The target is a DUF4468 domain-containing protein from Flavobacteriaceae.

Target sequence: MHTLFNTLFFVLIITFYSVNINNKTIVESYIEARNNYDISKIVTLVDSAYQEIYYDGTLEIKDIAHLKQTILFGKEIDSKIKLVSLTSKNNTVTTLEENSNYIDSALGRKLRTFKISYTFKNGKILKQKIEPIKGHKAIVKFNDACWDTFLKFCKKHDINYQSDTMDSDLGRSLKKALGRYVDAKNTIQSNE

Starting minibinder: MSLIFMLIEYIIARASRNAKRNPKFRSIAERARRLRLMAYFDRPPPDQIRAAAEEILAELEEEE

A model of the two together, with the target as the first chain:
Amino acid sequence: MHTLFNTLFFVLIITFYSVNINNKTIVESYIEARNNYDISKIVTLVDSAYQEIYYDGTLEIKDIAHLKQTILFGKEIDSKIKLVSLTSKNNTVTTLEENSNYIDSALGRKLRTFKISYTFKNGKILKQKIEPIKGHKAIVKFNDACWDTFLKFCKKHDINYQSDTMDSDLGRSLKKALGRYVDAKNTIQSNE
Amino acid sequence: MSLIFMLIEYIIARASRNAKRNPKFRSIAERARRLRLMAYFDRPPPDQIRAAAEEILAELEEEE
């Protein structure tokens, strides 16, 4: 009787521990796949009802098709996720993730860090809940000023990076315009 | 897609339709496209995005 209860207790602990390790591995694999723009792998890691929701309930990514489009856009500007920390507990994975892309380096913009909660269904990521960290408003203000400087440059030089959709064509067009901005800045610095 | 992002896309589509004929519609479209990029890259608080979008919408409706 005592031995049977102890054995059942250990099995329950091992099962609980294994679920948390599996969820950690799923999120780590997802972030790696995002950084390699591996859409096929990402689709295997997320639930068919996958969504990304901002902390106030605002829907940012509504479904897998929207996720795919966002990844393809991000690929053109070298979007990367740096995993700063990860905690797996109670069928939830919480991370600190730092986001960067070529626009940040080209314009001297500050990187963004978010606290993200991943929830799961049937061993797949069902949802991300996204929360900015303290100080995010100041980063947004600084980055907006960097963007203003770039837009003035584009207007001055008749540079038009345009698309009606946030897709790969926009990403390529924007990267080309950013290249001209960087070249102009380097030329001015060299001539001084 | 959230109502905020649908509103931004609506503004872009409406203003772009008339941008070649009227510089004010071009300016409105450019401001809406900038707001869309900022929302995508920096994720400002959604209330800030909504307020900016509603201001642009009011200008669009006034010019029409």

All structures and outcomes here are computed predictions, with none confirmed by experiment.

What does the swap R34T do in the binder's second helix?

Result: The candidate is predicted to bind more weakly. Arg34 forms salt bridges with target Asp144 and Asp148. Threonine gives these up, staying against target Leu151 and adding Trp147. Nearby contacts also shift, so the cause is uncertain.

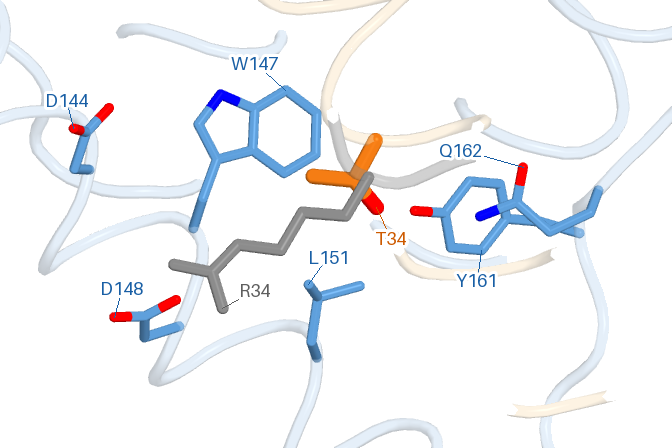
R34T, with the old side chain gray, the new one orange, and target residues including Asp144, Trp147 and Asp148 blue. These views use one predicted model apiece and draw its polar contacts as dashes; some don't hold up in repeat predictions, and the text doesn't count them.

What about R34N at the same position?

Result: It is expected to enhance affinity and becomes the working design. Asparagine also loses the salt bridges, but keeps target Leu151 and hydrogen-bonds to Tyr161. That bond, which threonine lacks, may explain the difference.

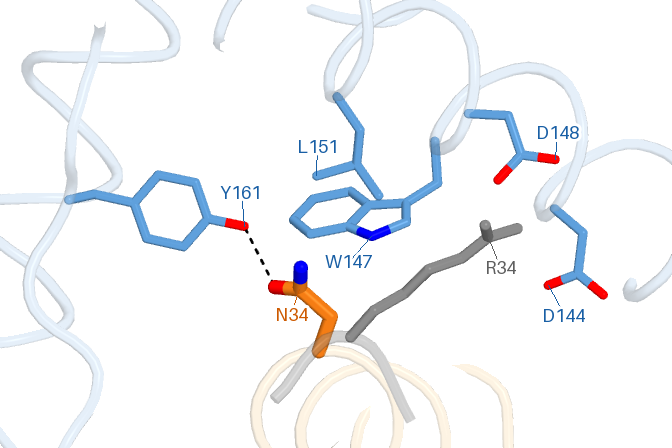
R34N beside target Asp144, Asp148, Leu151 and Tyr161.

How does D42Y fare at the end of the second helix?

Result: Predicted binding is far weaker. Asp42 pairs with target Arg109 and Arg112, and its backbone hydrogen-bonds to His136. With tyrosine the binder cannot be placed reliably, perhaps because a bulky, neutral ring suits the arginines poorly.

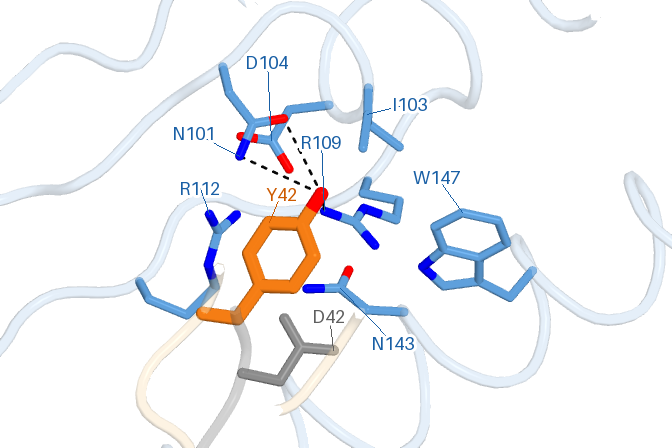
D42Y near target Arg109, Arg112 and Trp147.

What follows from Y40H + P44A, in the second helix and the loop after it?

Result: The pair is expected to reduce affinity sharply. Histidine stays against target Met166 but loses tyrosine's hydrogen bond to His66. Alanine gives up proline's contact with target Val140 and may loosen the loop. Neither swap can be blamed alone.

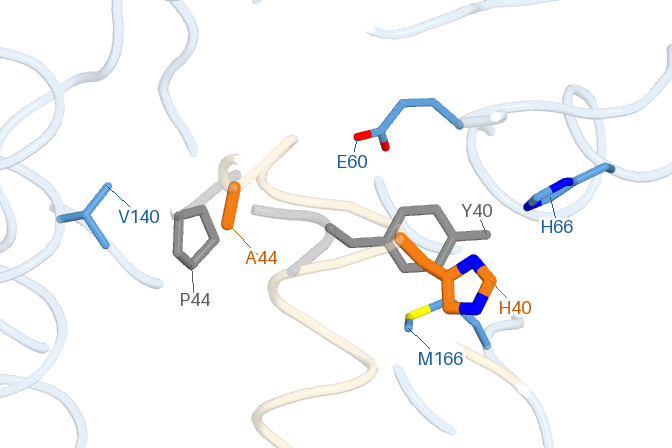
Y40H + P44A with target His66, Val140 and Met166.

How does the binder respond to D42S + P44L?

Result: It is predicted to bind much more weakly, and no dependable complex emerges. Serine removes the charge facing target Arg109 and Arg112, while leucine replaces the rigid proline on target Val140. Either could contribute.

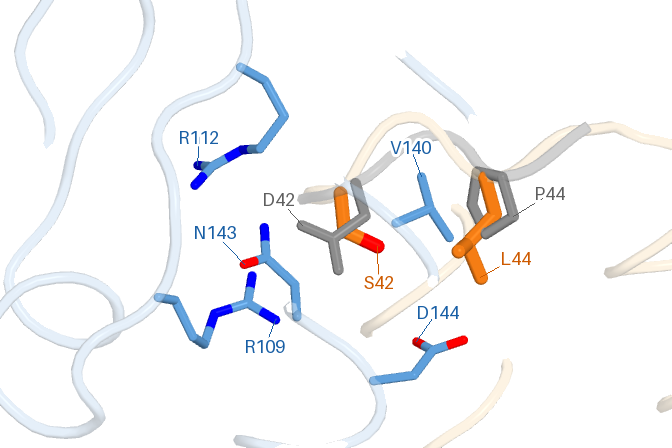
D42S + P44L laid onto the earlier design's pose, near target Arg109, Arg112 and Val140.

What happens with M38W + F41Q + Q48R, across the second and third helices?

Result: Modelled binding is weaker. Trp38 keeps methionine's contact with target Trp147 and adds Asp144, which binder Arg48 only grazes. Gln41 hydrogen-bonds to target Asn101 but loses phenylalanine's contacts with Phe73 and Ile77. A polar amide may suit that oily patch poorly, though its effect is not isolated.

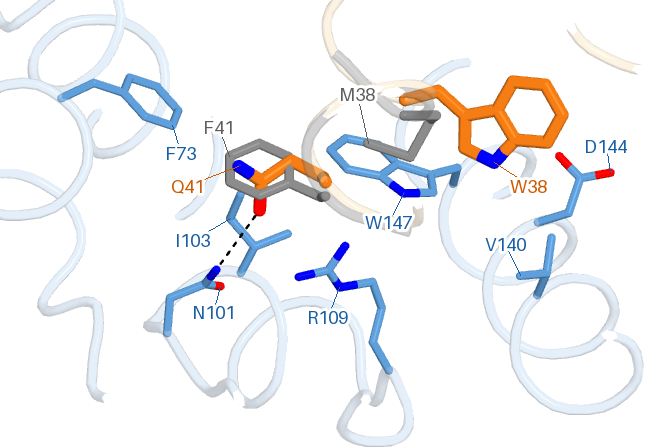
F41Q + M38W among target Phe73, Asn101, Asp144 and Trp147.

Where does R33G + D42E + R43Q lead?

Result: Expected affinity drops steeply, and the binding geometry is uncertain. Glycine removes Arg33's salt bridge to target Asp164. Glutamine neutralizes Arg43, which pairs with target Glu60 and lies against Tyr54, Phe114 and Ile130. Binder Glu42 keeps its negative charge on a longer side chain.

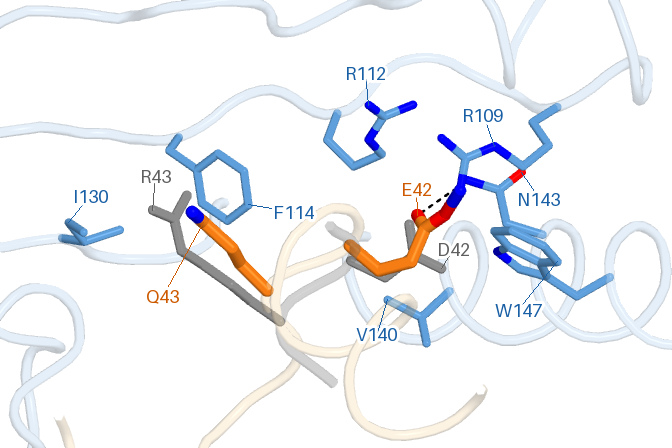
D42E + R43Q with target Arg109, Arg112, Phe114 and Ile130.

What is the effect of R36E + F41E + D42G in the second helix?

Result: This candidate is predicted to bind far more weakly, with no reliable placement. It removes the arginine that bonds to the backbone of target Ser163 and Asp164, puts an acid where phenylalanine meets hydrophobic side chains, and strips the target's Arg109 and Arg112 of their partner.

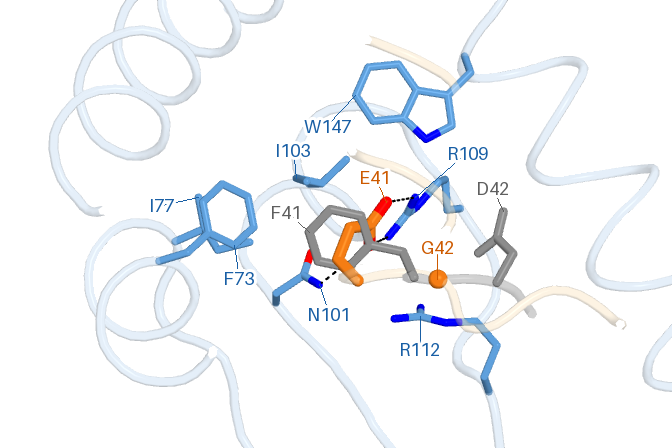
F41E + D42G near target Phe73, Ile103, Arg109 and Arg112.

And L37A + D42E?

Result: A large loss of affinity is expected, and the model settles on no trustworthy arrangement. Alanine shortens a side chain resting on target Trp147 and Met166. Glutamate may be too long to meet the target's arginines as aspartate does, but the two effects cannot be separated.

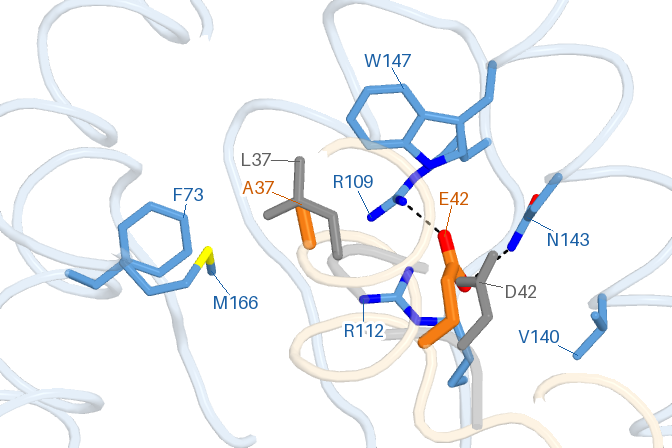
L37A + D42E with target Arg109, Arg112, Trp147 and Met166.

How does S2E + R33K + D42N compare with the working design?

Result: It is predicted to bind much more weakly. Binder residue 2 moves from target Thr58 to Leu59, and Lys33 keeps the salt bridge to target Asp164. Asn42 hydrogen-bonds to target Asn143 and Asp144 instead of pairing with the arginines. Since asparagine is about the size of aspartate, lost charge is a likely contributor.

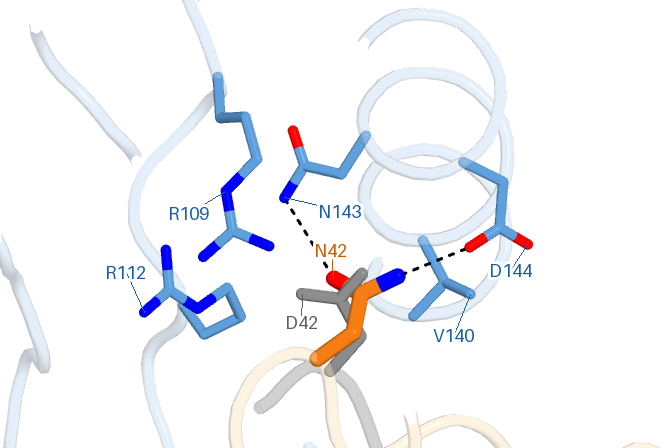
D42N beside target Arg109, Arg112, Asn143 and Asp144.

What comes of S2Q + L3N + Y40A, at the N-terminus and in the second helix?

Result: The candidate is predicted to bind more tightly and is carried forward. Gln2 makes little contact, but Asn3, unlike leucine, hydrogen-bonds to the backbone of target Leu59 and Glu60, and binder Ile4 joins the interface. Ala40 keeps target Met166 while losing His66. The better-anchored N-terminus may account for the gain.

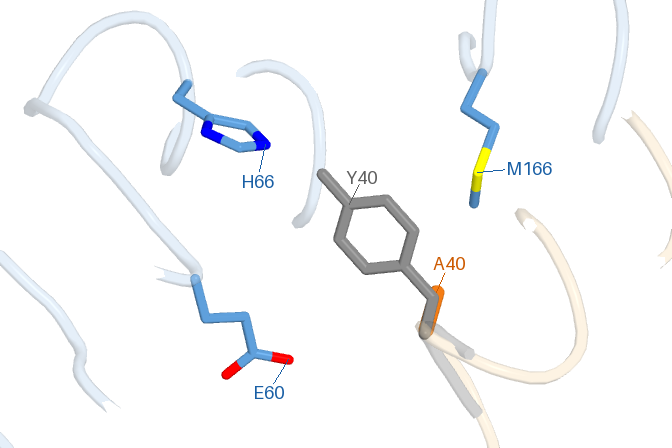
Y40A with target Glu60, His66 and Met166.

What does a charge reversal, E30R, do in the second helix?

Result: It is expected to reduce affinity. Glu30 only brushes target Gln162, and arginine finds no lasting partner. Binder Asn3 also loses its hydrogen bonds to the target, which the local contacts do not explain.

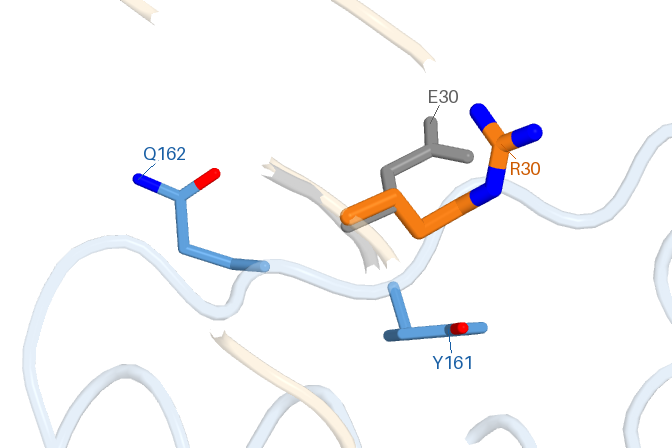
E30R near target Tyr161 and Gln162.

How does A39R play out further along that helix?

Result: Computed binding is far weaker. Ala39 skims target Tyr54 and Glu60. Arginine reaches the backbone of target Leu59, while binder Asn3 loses its hold there, suggesting that the long side chain displaces the N-terminus.

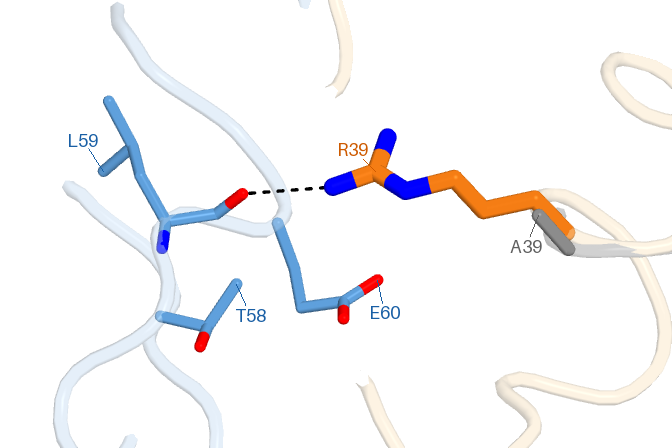
A39R beside target Thr58, Leu59 and Glu60.

What if two side chains shrink, with E30D + F41V?

Result: Together they are expected to enhance affinity, and both enter the working design. Asp30 now rests against target Gln162. Val41 keeps the backbone hydrogen bond to target Arg112 but loses Phe73, Ile77 and Ile103. Binder Phe5 gains target Tyr54 and Thr58 as binder Asn3 and Ile4 shed contacts. This mixed exchange gives no clear explanation.

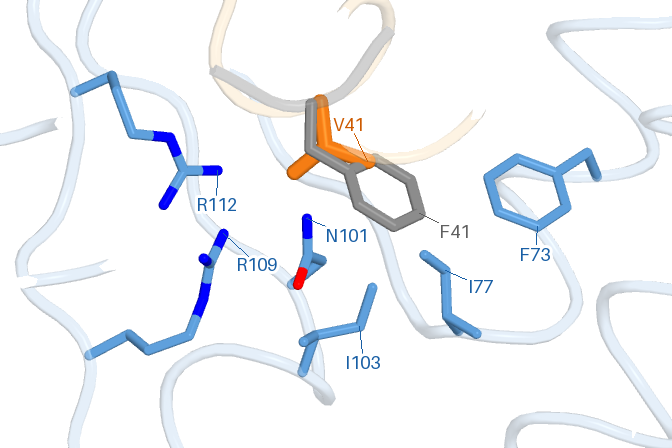
F41V with target Phe73, Ile77, Ile103 and Arg112.

What does P46R do at the start of the third helix?

Result: It is predicted to bind much more weakly. Pro46 sits against target Tyr54, Tyr55 and Asp56. Arginine gains salt bridges to target Asp56 and Glu60 but loses Tyr55, and binder Val41 loses its bond to target Arg112. Proline's compact, rigid shape may matter more than added charge pairs.

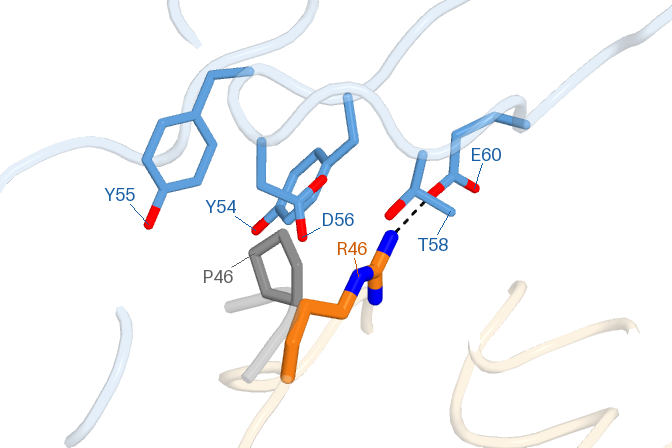
P46R among target Tyr54, Tyr55, Asp56 and Glu60.

How does R36F + D42F + R43E turn out?

Result: It is expected to reduce affinity greatly, leaving no credible bound structure. Phenylalanines replace the partners of target Asp164, Arg109 and Arg112. Binder Glu43 puts an acid where arginine pairs with target Glu52 and Glu60, probably causing repulsion.

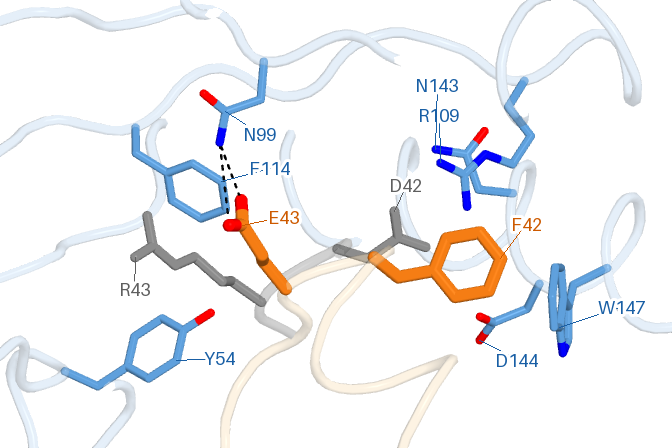
R43E + D42F near target Tyr54, Arg109 and Phe114.

The best design overall carries S2Q + L3N + E30D + R34N + Y40A + F41V. Its interface is confidently modelled, and it is predicted to bind far more tightly than the starting minibinder.

Final sequence: MQNIFMLIEYIIARASRNAKRNPKFRSIADRARNLRLMAAVDRPPPDQIRAAAEEILAELEEEE

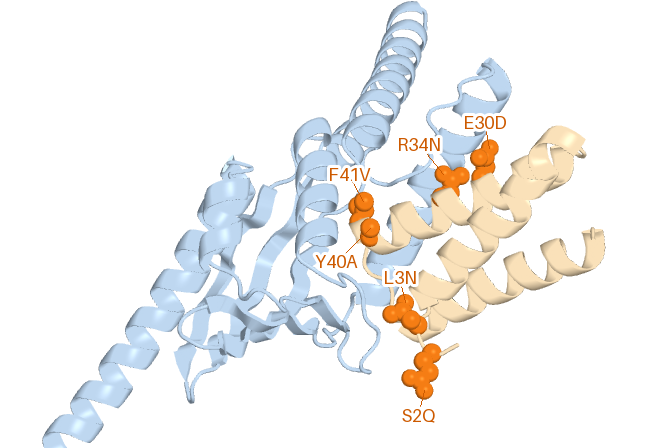
The final complex, with the target pale blue, the binder pale orange and side chains that differ from the start as orange spheres.

What does this target want from a binder?

The predictions favor aspartate at binder position 42, facing target Arg109 and Arg112. Every candidate replacing it fares far worse, although only tyrosine is tried alone. Beside it, they favor keeping Arg43 against target Glu52, Glu60 and the neighboring hydrophobic residues, Pro44 on target Val140, and Pro46 on target Tyr54, Tyr55 and Asp56.

Along the second helix, they favor Asn34 for its hydrogen bond to target Tyr161. Combined swaps give less direct support to Arg36 at the backbone of target Asp164, hydrophobic Leu37 on target Trp147 and Met166, and a polar Asn3 at the backbone of target Leu59. Binder positions 40 and 41 need no aromatic rings, as alanine and valine serve there.

The predictions disfavor arginine at binder positions 30, 39 and 46, threonine at 34, and combinations that make position 41 polar. A new salt bridge or hydrogen bond seems a poor trade when it unsettles the contacts around it.